The target is a bacterial carrier domain-containing protein.

Target sequence: MAQFTLDDLKQIMRTSAGVDESVDLDGDIAHVAFADLGYDSLAVLEMQSRISQDLGIEIPDDALEHMKTPAEAVAYVNARLQAVA

Starting minibinder sequence: SDEDEANLAEIARAGRLYILVSDAIINFQKMGRRRKREYKRRHREAKAAGDRELARRSKRKVIAIGRRRIKLARFAAEVLGRLARRITVAANNL

In silico complex, binder last:
């Protein structure tokens, strides 16, 4: 039931982020690195924490190494949802 | 042994993340201080020019920057604490 989508991630990106400037998330950004979108490692970790809270799952800090792009983040989160019995 | 190698790899992984987070918060705070000073200047200039709307927006920005810096510092401290514990546990298992 609870699949996590790119649109779900974009909403989190619009409302959390550690950067002050507007990021154009309306384009095809799935394979653009978070760093190239203005999201540093701390911003990504904060997004992981929010996803963890919103979905009631644990995402280890090491997941950062597997979340270089929005597409990778979506895939990782869905894999974690499947692993939570 | 394989167990020792696993613990050393864990120390290295947590250590890399620790440095990465530490560098990110240092840079974020530097940028935050610079931006706060800039918006304080804009607020003063807007007040002097009688531009009440711009003065209000500039002051709100100063407050928002300050709140974000504190929130991110607290979050980074939590992450750094978790990473330090991982390093300590793995080192103790050697």
């Amino acid at each position: 039931m609870a699949q996590f989508t790119l649109d779900d991630l974009k909403q989190i990106m619009r409302t959390s982020a550690g950067v002050d400037e507007s990021v154009d998330l309306d384009g095809d950004i799935a394979h653009v690195a978070f760093a190239d979108l203005g999201y540093d490692s701390l911003a990504v970790l904060e997004m992981q924490s929010r996803i963890s809270q919103d979905l009631g799952i644990e995402i280890p800090d090491d997941a950062l190494e597997h979340m270089k792009t929005p597409a990778e983040a979506v895939a990782y989160v869905n894999a974690r949802l499947q692993a939570v019995a | 042994s394989d167990e020792d190698e696993a613990n050393l790899a864990e120390i290295a992984r947590a250590g890399r993340l620790y440095i990465l987070v530490s560098d990110a918060i240092i840079n974020f705070q530097k940028m935050g201080r610079r931006r706060k000073r800039e918006y304080k200047r804009r607020h003063r200039e807007a007040k002097a020019a009688g531009d009440r709307e711009l003065a209000r927006r500039s002051k709100r920005k100063v407050i928002a920057i300050g709140r974000r810096r504190i929130k991110l510092a607290r979050f980074a401290a939590e992450v750094l604490g978790r990473l330090a514990r991982r390093i300590t546990v793995a080192a103790n298992n050697l």

All structures and binding effects here were computed rather than measured, and could be mistaken.

The first mutant changed binder leucine 20, which rested against target Leu64, and lysine 71, which grazed Glu46, both to histidine. Introduced together, they were predicted to be neutral for binding, so the starting design remained the reference. His20 hydrogen-bonded to target Ser41 and His71 to Glu46, perhaps just offsetting the lost hydrophobic contact.

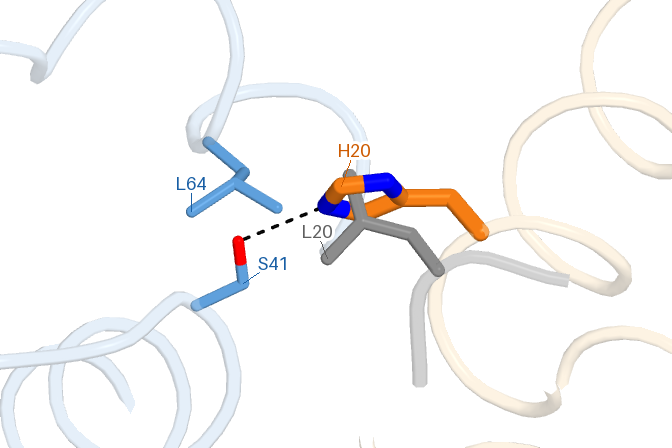
Leucine 20 to histidine, with the old side chain gray, the new one orange, and target Ser41 and Leu64 blue. Here and below, any dashes link polar atoms that lie close in one sampled model; the description keeps to bonds found in a majority of the models.

Phenylalanine 75 to tyrosine was paired with valine 79 to arginine in the binder's second helix. Phe75 had covered target Leu42, Leu45, Glu46 and Ser49, while Val79 brushed Leu45 and Asp61. Predicted affinity worsened greatly. No reliable bound structure emerged, so a poor fit of larger, polar groups beside the target's leucines was only a guess.

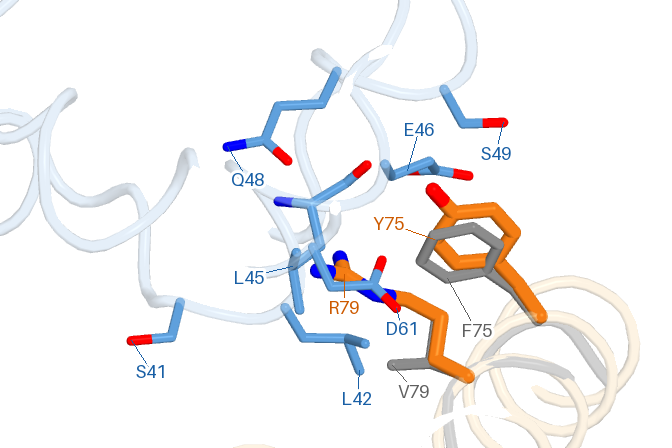
Phenylalanine 75 to tyrosine and valine 79 to arginine, overlaid on the reference pose near target Leu42, Leu45 and Asp61.

Leucine 20 to glutamate and methionine 31 to arginine altered the first helix, where Leu20 met target Leu64 and Met31 had no stable partner. The pair was expected to improve binding, and this mutant became the reference. Glu20 hydrogen-bonded to target Ser41, whose hydroxyl suits a carboxylate, while Arg31 made no lasting contact. Histidine had also bonded to Ser41, so that bond alone did not explain the gain.

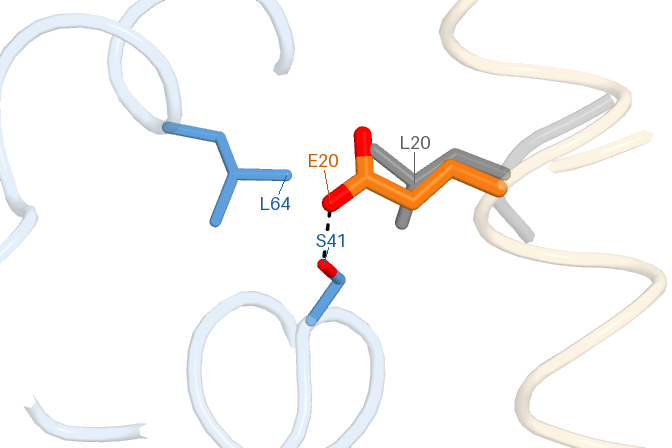
Leucine 20 to glutamate, with target Ser41 and Leu64.

Next came leucine 17 to tyrosine, arginine 35 to threonine and arginine 86 to histidine. Leu17 had touched target Asp61, Arg35 had no steady contact, and Arg86 formed a salt bridge with target Asp62. Modelled binding strength seemed far lower than for the reference. The complex could not be placed confidently, though losing a positive charge beside Asp62 may have contributed.

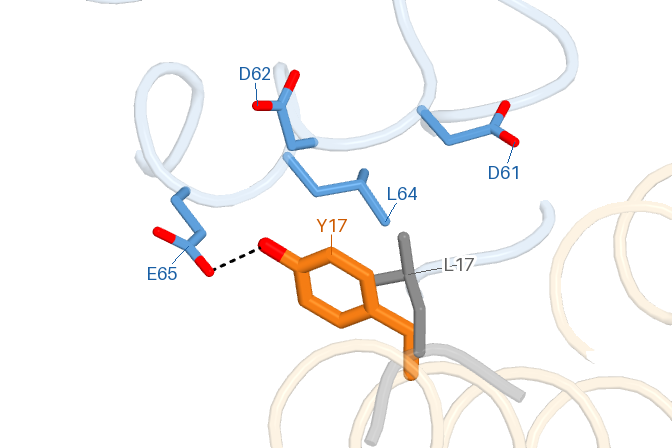
Leucine 17 to tyrosine, with target Asp61, Asp62 and Leu64.

Phenylalanine 28 to valine, arginine 31 to alanine and leucine 83 to tyrosine involved little contact, with only Leu83 grazing target Asp61. The mutant was predicted to bind far less avidly than the reference. It gave no dependable pose, and the earlier contacts did not explain the loss.

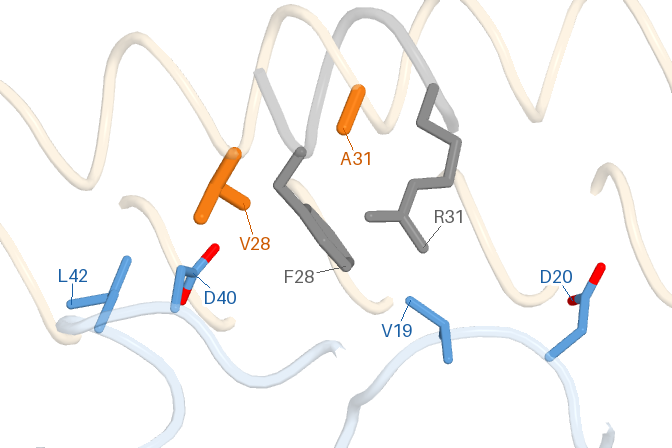
Phenylalanine 28 to valine and arginine 31 to alanine, with target Val19, Asp20 and Asp40.

Phenylalanine 75 to leucine and valine 79 to histidine revisited the residues facing target Leu45 and its neighbours. In this binder they were a predicted setback. Leu75 kept target Leu45 and Glu46 but lost Leu42 and Ser49, and His79 lay against Leu45 and Asp61. Reduced coverage may have mattered, as may the loss of binder Arg13's bridge to target Asp62.

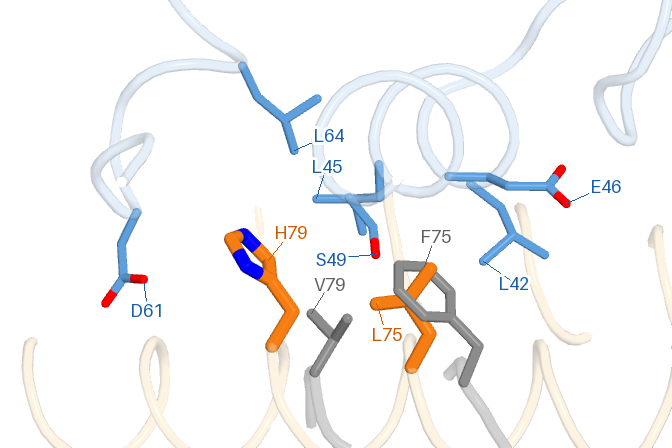
Phenylalanine 75 to leucine and valine 79 to histidine, with target Leu42, Leu45 and Asp61.

Arginine 68 to asparagine and phenylalanine 75 to histidine replaced a salt bridge to target Glu46 and the ring over Leu42 and Leu45. Computed affinity was roughly maintained, and the reference stood. Asn68 touched target Ala17, and His75 hydrogen-bonded to the backbone of Leu45 and Glu46. Binder Lys71 took over the bridge to Glu46, which may have compensated.

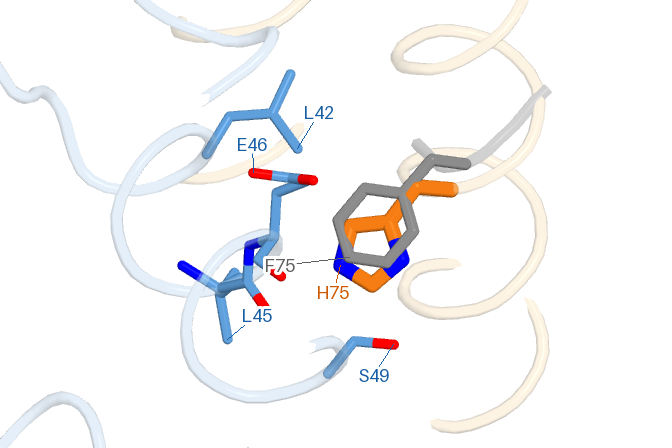
Phenylalanine 75 to histidine, with target Leu42, Leu45, Glu46 and Ser49.

Alanine 76 to tryptophan and arginine 86 to tyrosine changed a small residue against target Leu42 and a charged partner of Asp62. They were expected to weaken binding severely. Without a trustworthy pose, crowding at Leu42 and the missing charge remained conjectures.

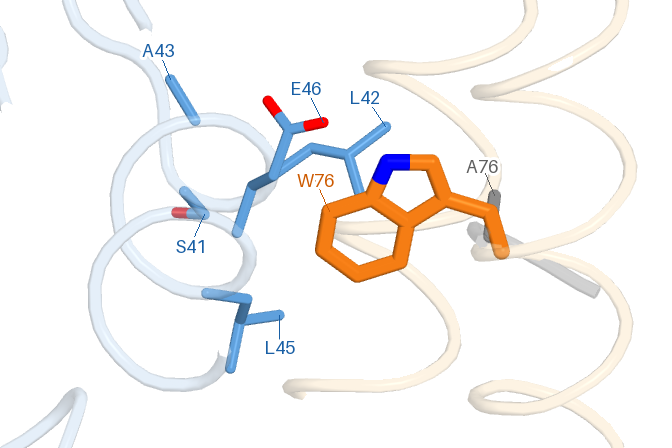
Alanine 76 to tryptophan, overlaid on the reference pose near target Leu42 and Leu45.

Isoleucine 25 to phenylalanine came with lysine 71 to glutamine. Ile25 had leaned on target Leu42, while Lys71 lacked a steady partner. Predicted binding strength was higher than for the reference, and both mutations were carried forward. Phe25 stayed on Leu42, Gln71 remained free, and binder Leu17 regained contact with target Asp62. The ring may have covered Leu42 better, although neither mutation was tested alone.

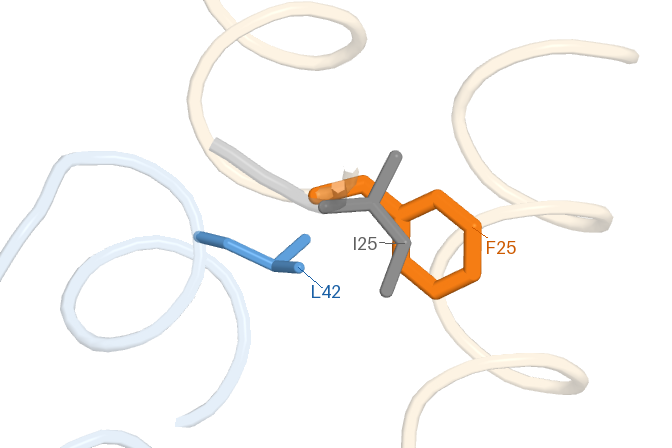
Isoleucine 25 to phenylalanine, with target Leu42.

Leucine 72 to arginine was combined with alanine 73 to proline. Leu72 had contacted target Ala17 and Leu42, while Ala73 made no stable contact. By prediction, the mutant bound less avidly than the reference. Arg72 bridged to target Asp40 and Glu46, but binder Arg68 lost its own bridge to Glu46. Proline, which lacks a backbone amide hydrogen, may have disturbed the helix.

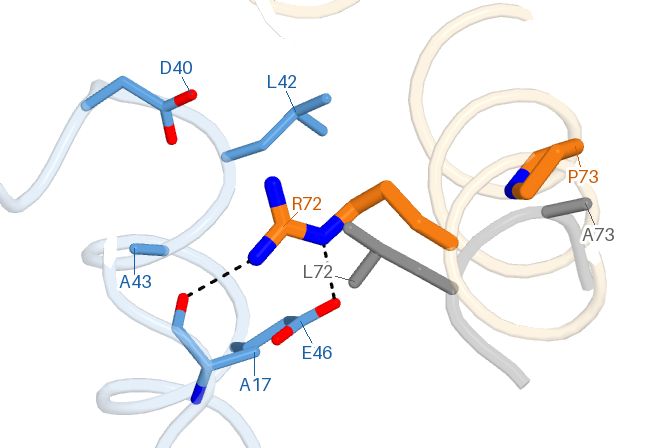
Leucine 72 to arginine and alanine 73 to proline, with target Asp40, Leu42 and Glu46.

Leucine 72 to arginine was then joined by lysine 61 to arginine and leucine 83 to tyrosine. Lys61 had bridged to target Asp20, and Leu83 skimmed Asp61. Together they were a computed setback for binding. Arg72 again paired with target Asp40 and Glu46, and Tyr83 met Asp61, but Arg61 scarcely reached Asp20. That lost salt bridge was a possible cause.

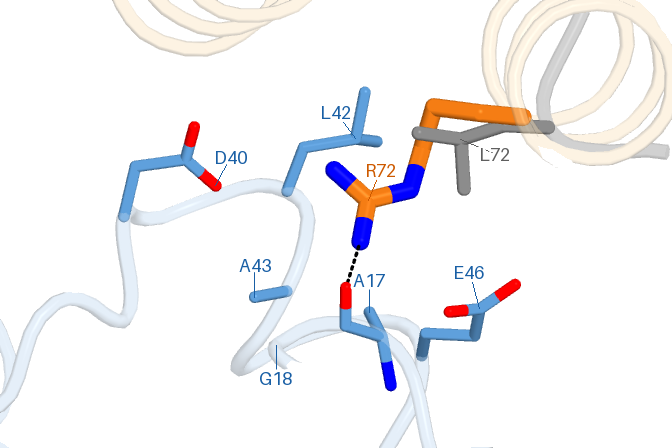
Leucine 72 to arginine, with target Asp40, Ala43 and Glu46.

Another mutant carried leucine 17 to tryptophan, arginine 35 to tyrosine and leucine 83 to arginine. In the reference, Leu17 touched target Asp61, Asp62 and Leu64, Arg35 bridged to Asp20, and Leu83 grazed Asp61. Predicted affinity fell sharply. Trp17 reached target Leu45, Tyr35 lay on Val19, and Arg83 stayed marginal. The likely cost was in salt bridges, since Arg35's was gone and binder Arg13 and Arg86 both released target Asp62.

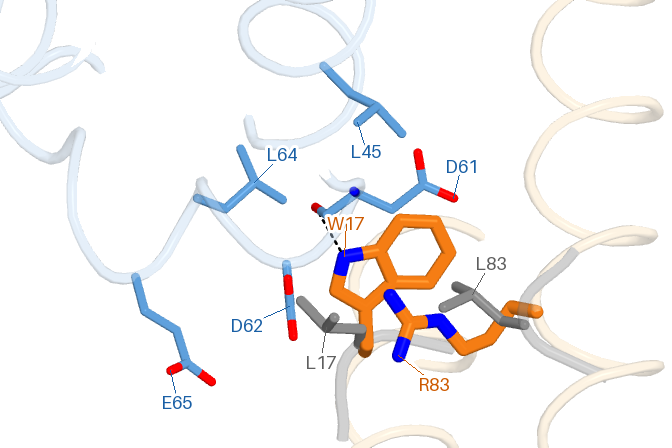
Leucine 17 to tryptophan and leucine 83 to arginine, with target Leu45, Asp61 and Asp62.

Phenylalanine 28 to proline accompanied arginine 68 to isoleucine. Phe28 by now rested on target Gly18, while Arg68 touched Ala17 and bridged to Glu46. The pair was expected to weaken binding greatly. Pro28 met target Asp40, and Ile68 kept only Ala17. Because Arg68 had earlier been replaced without net loss, helix distortion by proline or the lack of a substitute bridge seemed plausible.

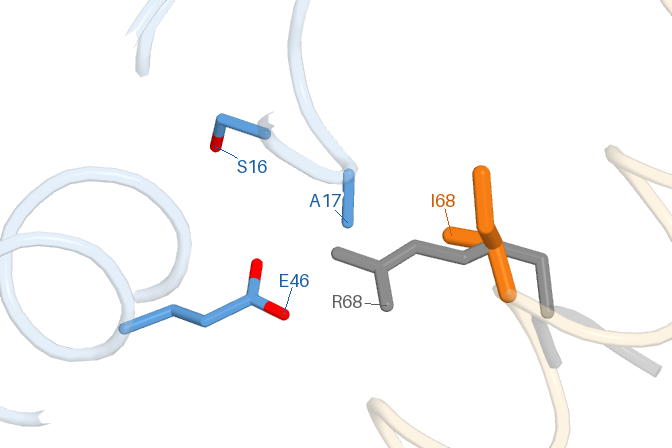
Arginine 68 to isoleucine, with target Ser16, Ala17 and Glu46.

Phenylalanine 25 to tyrosine, leucine 72 to arginine and alanine 77 to isoleucine followed. Phe25 and Leu72 both touched target Leu42, while Ala77 had no regular partner. Modelled binding seemed stronger than for the reference, which this mutant replaced. Tyr25 held Leu42, and Arg72 lay along target Leu42 and Ala43 while bridging to Asp40 and Glu46. Binder Arg31 also gained a bridge to target Asp20. Arginine's hydrocarbon stem and charged tip plausibly suited a leucine flanked by acids, but its earlier losses suggested that the accompanying mutations mattered.

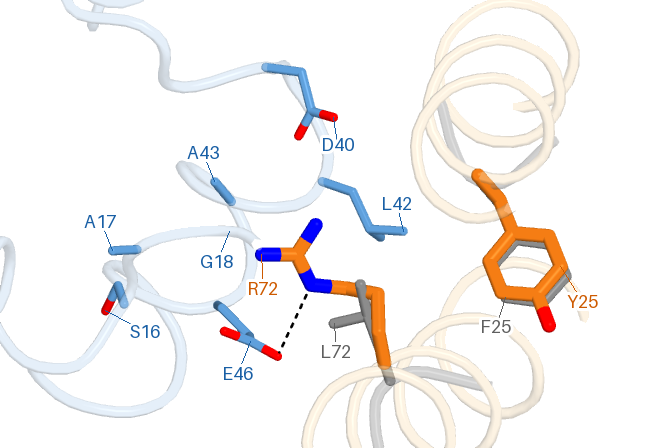
Leucine 72 to arginine and phenylalanine 25 to tyrosine, with target Asp40, Leu42 and Glu46.

Leucine 17 to isoleucine and arginine 86 to histidine changed the partners of target Asp61 and Asp62, respectively. The mutant was expected to bind less avidly than the reference. Ile17 shifted to Asp62 and His86 made no steady contact, probably because histidine is shorter and mostly uncharged. Binder Arg31 also lost its bridge to target Asp20.

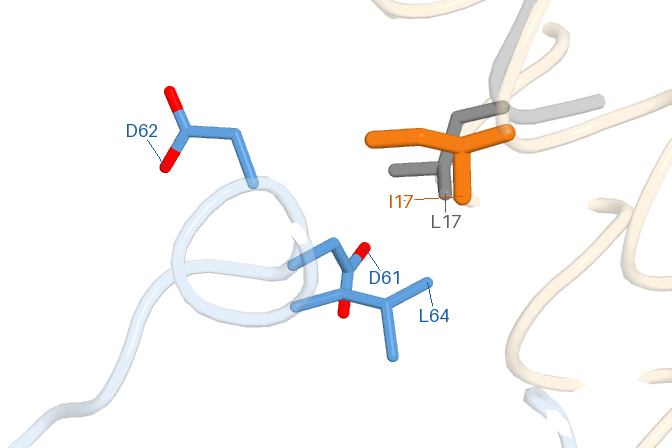
Leucine 17 to isoleucine, with target Asp61, Asp62 and Leu64.

Alanine 24 to arginine, phenylalanine 28 to histidine and arginine 35 to lysine ran along the first helix. Ala24 had touched target Asp40, Phe28 covered Gly18 and Val19, and Arg35 bridged to Asp20. The combination was a large predicted setback. Arg24 met Asp40 without a salt bridge, His28 disengaged, and Lys35 hardly reached Asp20. Binder Tyr25 also left target Leu42, suggesting that this stretch had loosened.

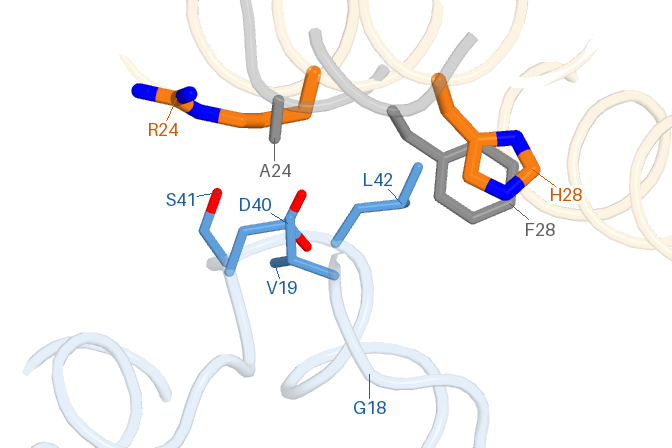
Alanine 24 to arginine and phenylalanine 28 to histidine, with target Gly18, Val19 and Asp40.

Arginine 35 to asparagine, phenylalanine 75 to valine and valine 79 to glycine shortened the partner of target Asp20 and both residues facing Leu45. Computed affinity worsened greatly. Asn35 lost the salt bridge, Val75 no longer reached target Ser49, and Gly79 only skimmed Leu45. Thinner packing and glycine's low helix propensity may have added to the cost.

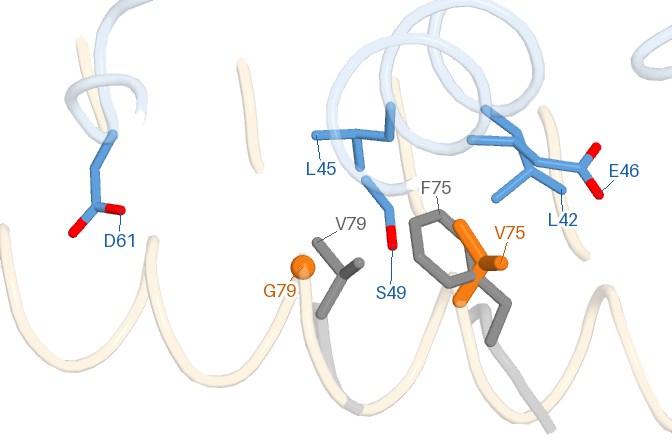
Phenylalanine 75 to valine and valine 79 to glycine, with target Leu45, Ser49 and Asp61.

Valine 21 to alanine was paired with arginine 86 to phenylalanine. Val21 had lightly touched target Leu42 and Leu45, and Arg86 bridged to Asp62. These mutations were expected to weaken binding severely. Ala21 kept its faint contacts, but Phe86 found no partner. Binder Phe28 and Arg31 also lost contacts with the target's Gly18 to Asp20 loop, suggesting a wider shift.

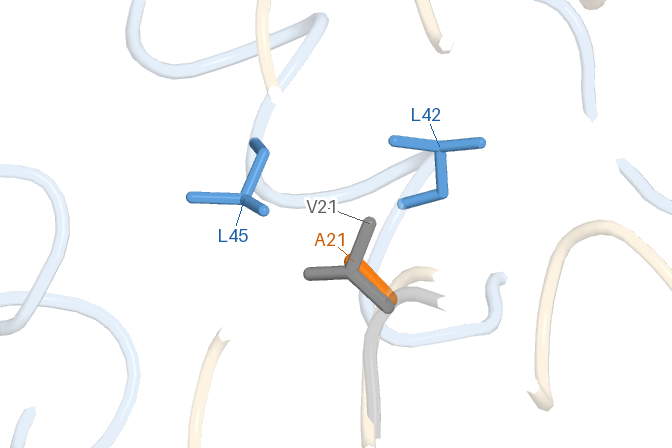
Valine 21 to alanine, with target Leu42 and Leu45.

The best design therefore carried Glu20, Tyr25, Arg31, Gln71, Arg72 and Ile77, and was predicted to bind far better than the start, with a confidently modelled interface.

Final sequence: SDEDEANLAEIARAGRLYIEVSDAYINFQKRGRRRKREYKRRHREAKAAGDRELARRSKRKVIAIGRRRIQRARFAIEVLGRLARRITVAANNL

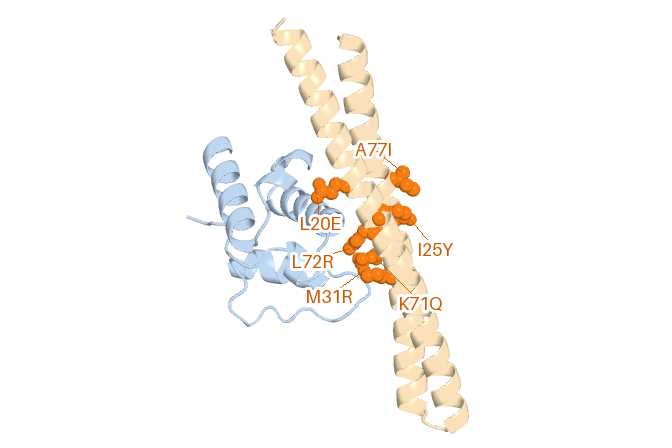
The final complex, with the target pale blue, the binder pale orange, and side chains differing from the start as orange spheres.

Overall, the predictions favored a hydrophobic center ringed by positive charge, though every mutant combined mutations and individual roles remained inferences. Target Leu42 was covered by an aromatic residue at binder position 25, phenylalanine at 75 and a small alanine at 76. Around these, binder Arg68 and Arg72 engaged target Glu46, Arg31 and Arg72 engaged Asp40, Arg31 and Arg35 engaged Asp20, and Arg13, Arg82 and Arg86 engaged Asp61 or Asp62. Binder Glu20 supplied a hydrogen bond to target Ser41, Leu17 rested on Asp61, and Phe28 covered Gly18 and Val19.

The predictions disfavored every mutant that put proline in a helix, added bulk at binder position 24 or 76, or replaced Leu17, Phe28, Arg35, Val79, Leu83 or Arg86. They favored keeping that packing intact, with arginines long enough to reach the target's acids.